The surface of TsaE, a tRNA threonylcarbamoyladenosine biosynthesis protein, poses a mixed chemical problem at this site. Leucines and a tyrosine lie among glutamates and aspartates, so a binder has to cover nonpolar groups while accommodating the charges beside them. Every structure and binding effect described here is a computed prediction, not a measurement.

Target sequence: MTSLNFTLKNIHQAAQFVLKHAQSNILCFHGQMGAGKTTLIKAIIAQLTGDGAQANSPTFGLVNEYTNENGETLAYHFDLYRIEDEAEALDMGIEEYLYGDKTVFLEWPEKISGLLPDASHYQIDIIDQNERKIGLK

Starting binder sequence: SSRVEELMRMVVEQKLSAKEVVEIYKMIMAELQRQASSRKDFRKLFEKFRKEKMPELRKILKARIEEDKAKEGAKKRRQ

Here is the predicted structure of the unmutated complex.
């Protein structure tokens, strides 16, 4: 199965699809504004942590750090929409996260395509107001 | 590491575009991964590169991006 249709009611199935097909700790989400990238990422984090995930961000606006109940880092979530170029990404130290050992969720990964190691790429397409499709890209 | 030093020399000594500097960054990362015998070994090589070379590479990349922007602006004004 290389794609899955989903709605908000069964978004956990899309989260499972992503986790099942992941071949890297770096998970890249492609799709237009409003396709549901952030919503899906939050659903995935919920599955990784159950009810216990806490979002912490030492640098608001671009990266969110998610920790478990013991304070251990589980994942980072980067929304790169406002990044202007690869130099800006390097200035924030994104390479430490990309070559680290934690799960990294990226929105707008094309902003740093020259900096990316091997990653798992997903496409979210809008089917209609309520329905989306997640697929391998 | 002589391959990494060679690649860094290209960045420092040649007048590369921003895109070309980013391509060489990617080649350096691939070379570090190729050289590493383990994940721990990769982390060691990576941290050494980050400490010793990355600051200069970032500085050059920034300069090349600004130069590319300035060339584009001057080009528009000549029309």
């Amino acid at each position: 199965m290389t794609s899955l249709n989903f709605t908000l009611k069964n978004i956990h199935q899309a989260a499972q699809f992503v986790l099942k097909h992941a071949q890297s700790n770096i998970l890249c989400f492609h799709g237009q504004m409003g396709a549901g990238k952030t919503t899906l990422i939050k659903a995935i984090i919920a599955q990784l942590t159950g009810d216990g995930a806490q979002a912490n961000s030492p640098t608001f606006g671009l990266v969110n750090e998610y920790t478990n109940e013991n304070g251990e880092t589980l994942a980072y979530h980067f929304d790169l929409y406002r990044i202007e170029d690869e130099a800006e990404a390097l200035d924030m130290g994104i390479e430490e996260y990309l070559y680290g050992d934690k799960t990294v969720f990226l929105e707008w990964p094309e902003k740093i395509s020259g900096l990316l190691p091997d990653a798992s790429h997903y496409q979210i397409d809008i089917i209609d107001q309520n329905e989306r499709k997640i697929g391998l890209k | 590491s002589s391959r990494v030093e060679e690649l860094m020399r290209m960045v420092v000594e040649q007048k590369l575009s921003a895109k070309e500097v980013v391509e060489i960054y990617k080649m350096i990362m691939a070379e570090l991964q190729r050289q590493a015998s383990s994940r721990k070994d990769f982390r060691k090589l990576f941290e050494k590169f980050r400490k010793e070379k990355m600051p200069e590479l970032r500085k050059i990349l920034k300069a090349r991006i600004e130069e590319d922007k300035a060339k584009e602006g001057a080009k528009k004004r000549r029309q």

This 79-residue minibinder meets the target with its second and third helices. The target presents Glu86, Ala87, Leu90, Asp91, Glu95, Glu96, Tyr99, Gly114 and Leu115, all in helices. Mutations are always in the binder, and each variant is built on and compared with the running best, initially the starting design.

The first variant changes Arg58 to Tyr and Ile65 to Tyr, both in the third helix. Arg58 rests against target Leu90, and Ile65 against Asp85 and Ala87. On this prediction, the pair would make binding weaker. The tyrosines hydrogen-bond to target Asp91 and Glu86 respectively, but the salt bridges made by binder Arg43 and Lys62 disappear. Those losses may outweigh the gains, and the starting design stays.

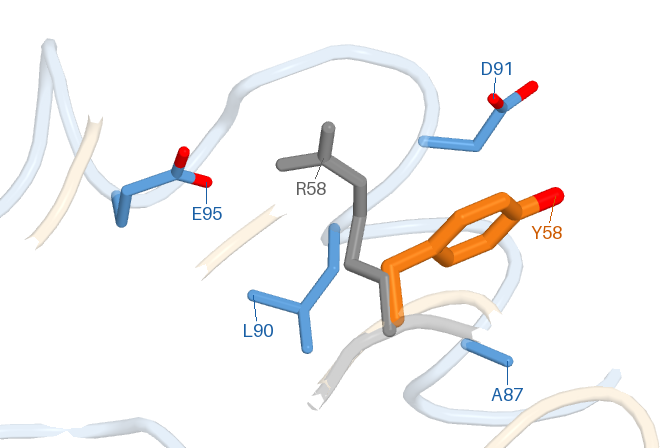
Arg58 to Tyr near target Ala87, Leu90, Asp91 and Glu95, with the old side chain gray, the new one orange and target residues blue. These views use one predicted model apiece and draw its polar contacts as dashes; some don't hold up in repeat predictions, and the text doesn't count them.

Next is Leu61 to Trp, where the third-helix leucine lies against target Glu86 and Ala87. This variant's predicted affinity sinks far below the running best. The model cannot place the binder reliably, so there are no new contacts to interpret, though the indole may simply be too large.

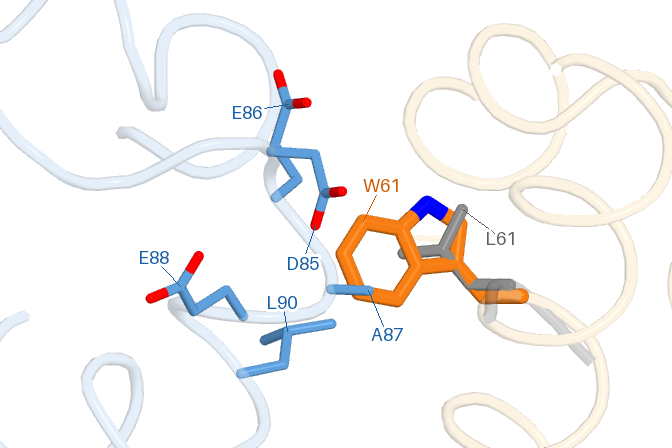
Leu61 to Trp, laid onto the earlier pose, beside target Asp85, Glu86, Ala87, Glu88 and Leu90.

Arg50 to Asn comes with Leu57 to Trp, also in the third helix. Arg50 forms salt bridges with target Glu95 and Glu96, while Leu57 only grazes Leu90. There is reason to expect that the pair makes binding neither much stronger nor much weaker. The binder shifts, Asn50 scarcely reaches the glutamates, and Trp57 settles against Leu90. Added packing may offset the lost charge pairs, and neither mutation is kept.

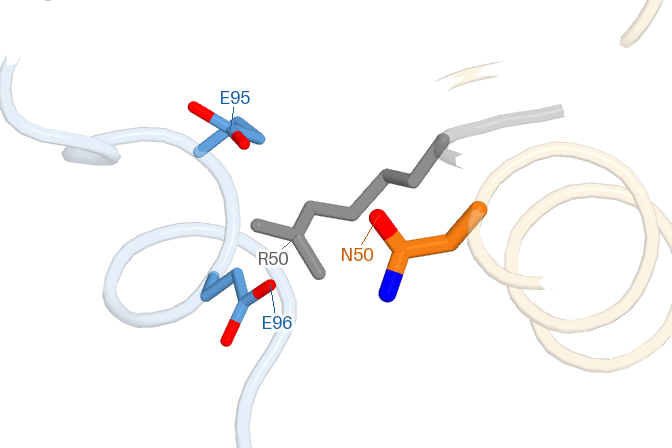
Arg50 to Asn beside target Glu95 and Glu96.

Met54 to Lys replaces a third-helix side chain that leans on target Glu95. Basically, it pushes predicted binding downward. Lys54 gains a salt bridge to Glu95 and a hydrogen bond to the Leu90 backbone, but binder Arg50 loses both its salt bridges. The lysine seems to compete for an acid that already has a partner.

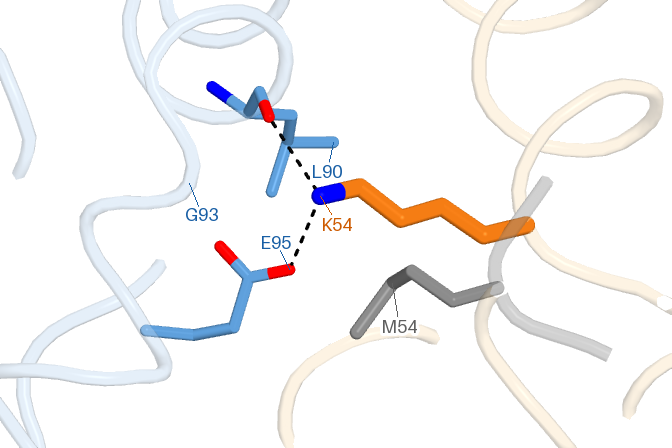
Met54 to Lys near target Leu90, Gly93 and Glu95.

Another variant combines Val22 to His with Met54 to Trp. Val22, in the second helix, touches target Glu86 and Gly114, and Met54 touches Glu95. Here's what the pair does in the model: it lowers affinity sharply. His22 hydrogen-bonds to Glu86 and Trp54 to Glu95, yet binder Leu61 loses hold of Glu86 and Ala87. The larger rings may prop the surfaces apart, though their effects cannot be separated.

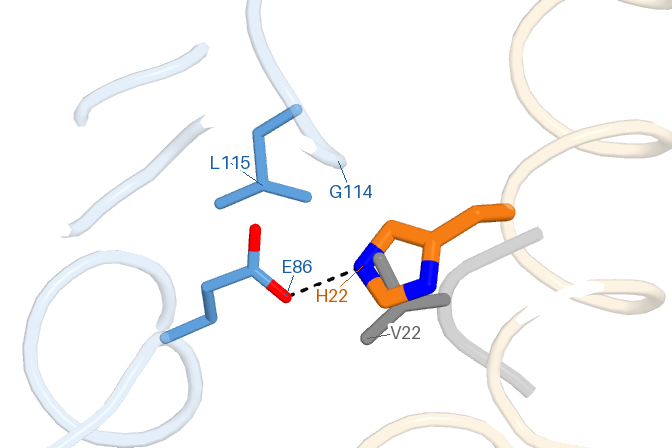
Val22 to His near target Glu86, Gly114 and Leu115.

Tyr25 to Phe in the second helix is paired with Lys62 to Arg in the third. Tyr25 sits against target Leu90 and Leu115, and Lys62 forms a salt bridge with Asp91. On this prediction, the pair would make binding stronger. Phe25 contacts Glu95, Tyr99 and Leu115, while Arg62 keeps the salt bridge and adds packing against Ala87. Binder Lys26 also gains a hydrogen bond to the target Leu116 backbone. Dropping the hydroxyl may let the ring seat better, and arginine offers a broader charged group, but neither can take sole credit. Both enter the running best.

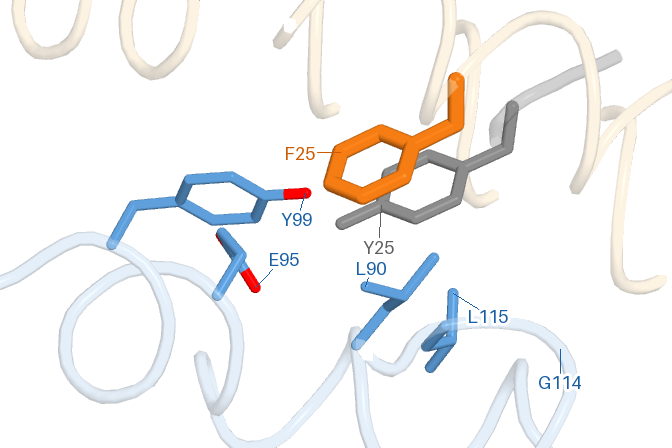
Tyr25 to Phe among target Leu90, Glu95, Tyr99, Gly114 and Leu115.

Arg39, in the third helix, now hydrogen-bonds to the backbone of target Tyr99 and Gly100. The Arg39 to Gln variant's predicted affinity stays about level with the running best. Gln39 only brushes Tyr99, which binder Gln33 now contacts. The arginine's hydrogen bonds appear dispensable, though with no gain it stays.

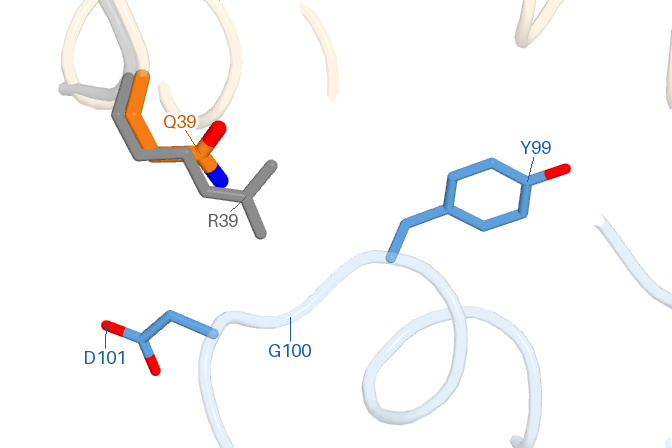
Arg39 to Gln near target Tyr99, Gly100 and Asp101.

Arg39 to Asn puts a shorter amide in place of the same backbone-binding arginine. There is reason to expect that this leaves binding about where it is. Asn39 makes no lasting contact with the target, and Gln33 again meets Tyr99. A polar side chain here can apparently just face water. This mutation is also set aside.

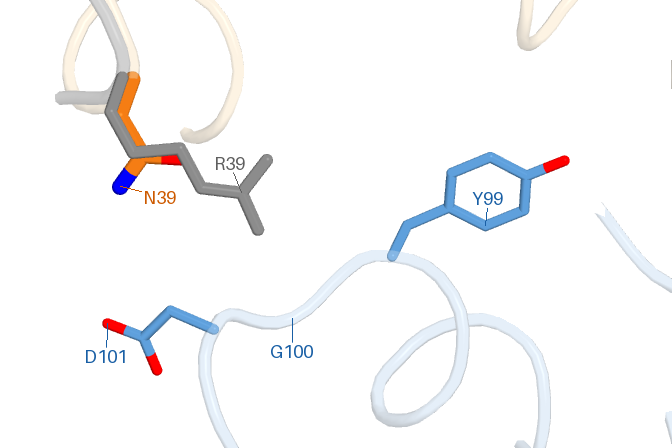
Arg39 to Asn near target Tyr99, Gly100 and Asp101.

Arg39 to Leu swaps that hydrogen-bond donor for a hydrocarbon. Basically, it pushes predicted binding downward. Leu39 finds no stable partner, but neither does asparagine, so lost contact alone cannot explain the drop. The position probably prefers a polar group because it is exposed to solvent.

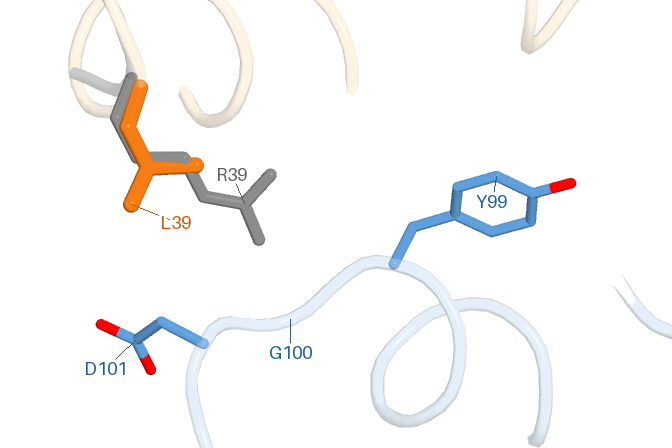
Arg39 to Leu near target Tyr99, Gly100 and Asp101.

Leu61 to Trp comes up again on the current running best, where the leucine touches target Ala87. Here's what it does to this binder: it greatly lowers predicted affinity. Trp61 reaches Ala87 and Leu90, but binder Lys26 loses its backbone hydrogen bond and Arg50 its salt bridge to Glu95. The bulky ring seems to gain local contact at the expense of the wider fit.

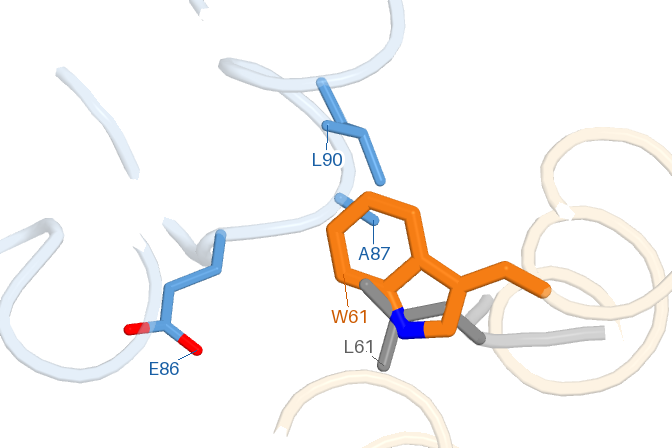
Leu61 to Trp beside target Glu86, Ala87 and Leu90.

Leu61 to Arg brings a long, charged side chain to that same contact with Ala87. On this prediction, it would make binding much weaker. Arg61 reaches across to form a salt bridge with target Glu95 and a hydrogen bond to the Leu90 backbone. The binder shifts, and its Val22 leaves Gly114 and Leu115. Together with the tryptophan results, this suggests that the space suits a compact nonpolar residue.

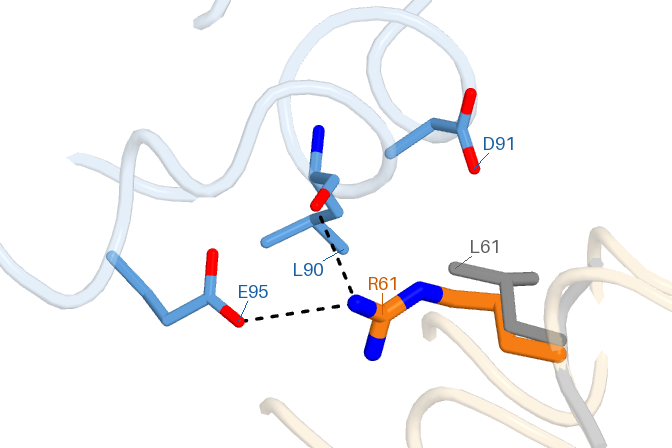
Leu61 to Arg, with the old binder laid onto the new pose, near target Leu90, Asp91 and Glu95.

Val22 to Ile and Lys26 to Leu alter the second helix together. Val22 lies against target Gly114 and Leu115, while Lys26 touches Leu116 and hydrogen-bonds to its backbone. This variant's predicted affinity sinks below the running best. Ile22 contacts Glu86, Ala87 and Leu90 instead, and Leu26 rests on Leu115. Leucine cannot supply the lysine's hydrogen bond, which may matter, but the isoleucine could also be responsible.

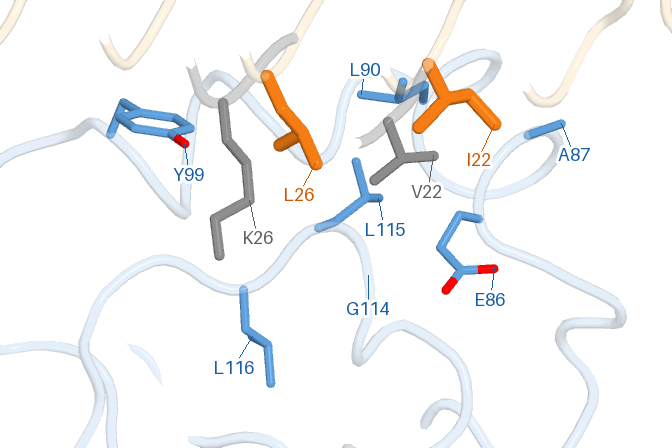
Val22 to Ile and Lys26 to Leu near target Glu86, Ala87, Leu90, Tyr99, Gly114, Leu115 and Leu116.

Val22 to Ala trims the side chain touching Gly114 and Leu115. There is reason to expect that it makes binding neither appreciably stronger nor weaker. Ala22 retains only the Gly114 contact, so valine's extra carbons seem to contribute little. Val22 nonetheless remains.

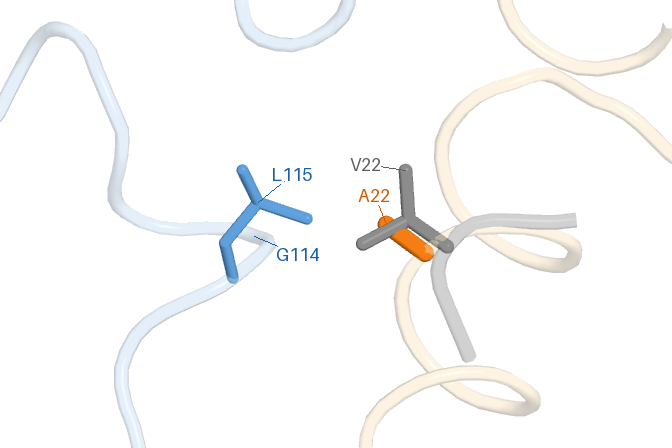
Val22 to Ala beside target Gly114 and Leu115.

Lys69 to Val changes a third-helix residue that just skims target Asp85. Basically, it pushes predicted binding upward. Val69 has no persistent target contact, and the differences appear elsewhere. Binder Phe25 gains Leu90, Val22 moves from Gly114 and Leu115 to Ala87, Lys26 loses its backbone hydrogen bond, and Glu23 approaches the like-charged Glu86. These contacts do not clearly explain the gain. Val69 joins the running best.

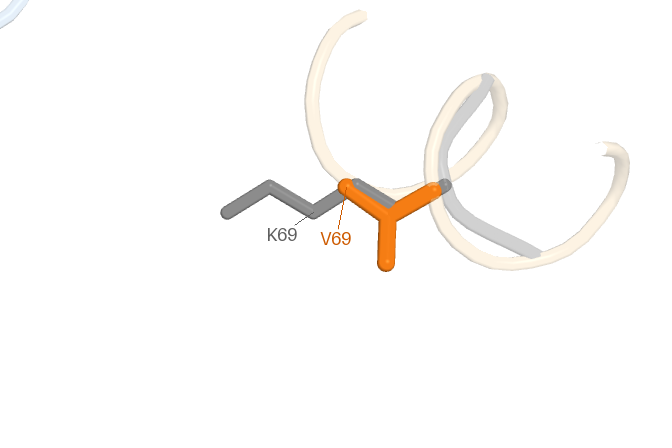
Lys69 to Val, with the old binder laid onto the new pose and no target residue near enough to draw.

Met27 to Glu is combined with Arg50 to His. Met27, in the second helix, does not engage the target, and Arg50 at this point only leans on Glu96. Here's what the pair does in the model: it raises affinity. His50 lies against Glu95 and Glu96 and hydrogen-bonds to Glu95, while Glu27 stays clear of the target. The shorter imidazole may fit these acids better than a flexible arginine, although an indirect effect of Glu27 cannot be excluded. Both are carried forward.

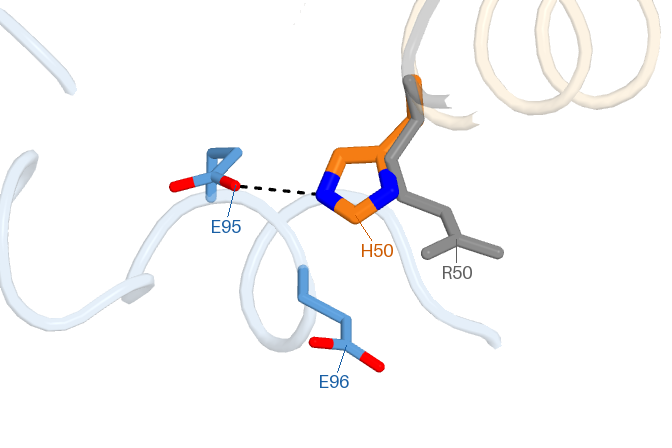
Arg50 to His beside target Glu95 and Glu96.

Phe46 to Ser removes a third-helix ring that covers target Glu95 and Tyr99. On this prediction, it would make binding much weaker. Ser46 makes no lasting contact, and binder His50 also loses its packing and hydrogen bond with Glu95. The ring probably both buries target surface and supports the histidine one turn away.

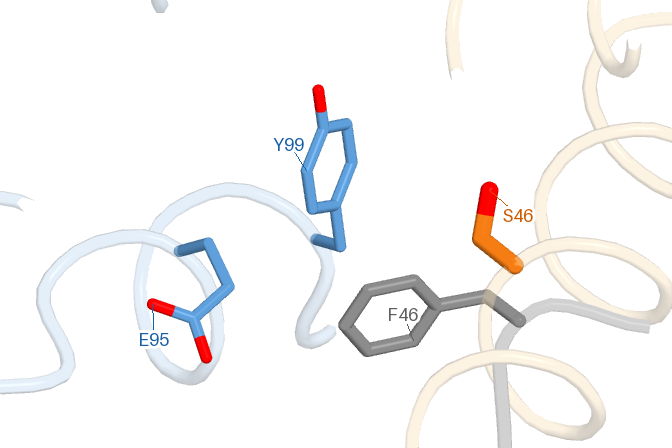
Phe46 to Ser near target Glu95 and Tyr99.

Phe42 to Ala comes with Phe46 to Val. Both rings touch target Tyr99, and Phe46 also touches Glu95. This variant's predicted affinity falls below the running best. Ala42 loses contact, while Val46 keeps Tyr99 alone. The drop is smaller than with Ser46, perhaps because valine preserves some nonpolar cover, but the cost of losing Phe42 is not isolated.

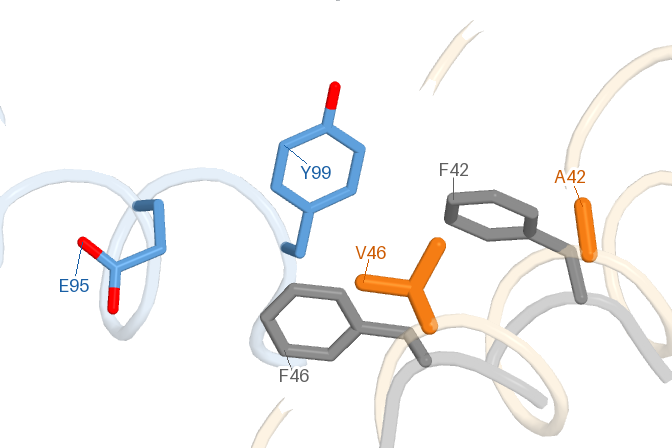
Phe46 to Val and Phe42 to Ala near target Glu95 and Tyr99.

The best design overall carries Tyr25 to Phe, Met27 to Glu, Arg50 to His, Lys62 to Arg and Lys69 to Val. Its interface is modelled with confidence, and its predicted binding is far better than that of the start.

Final binder sequence: SSRVEELMRMVVEQKLSAKEVVEIFKEIMAELQRQASSRKDFRKLFEKFHKEKMPELRKILRARIEEDVAKEGAKKRRQ

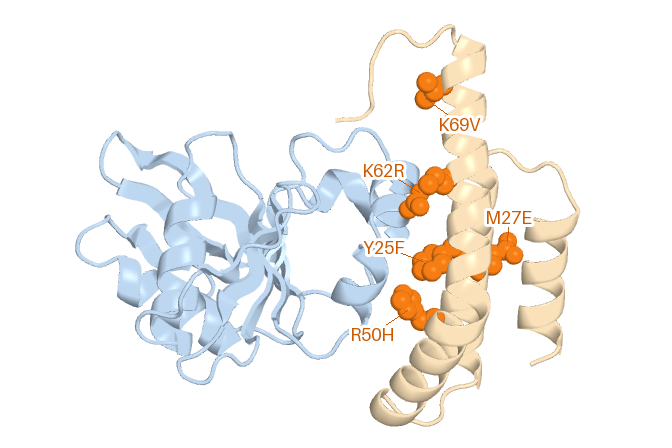
The final complex, with the target pale blue, the binder pale orange and side chains that differ from the start as orange spheres.

The predictions favor nonpolar cover for the target's leucines and tyrosine. Binder Phe25 spans Leu90, Glu95 and Leu115, while Met29, Phe42 and Phe46 gather on Tyr99, with the clearest case for a large nonpolar side chain at 46. Met54 and a compact Leu61 meet Leu90, and Ile65 rests on Ala87 and Asp91. Around this packing, the favored design pairs Lys26 with target Glu86, His50 and Arg58 with Glu95, and Arg62 with Asp91, although none of these pairings is tested alone. Binder position 22 accepts a small residue, and 39 does best when polar.

The predictions argue against tryptophan or arginine at 61, lysine at 54, leucine at 39 and serine at 46. Even on this acidic surface, they do not favor a new salt bridge or hydrogen bond that comes at the cost of the surrounding fit.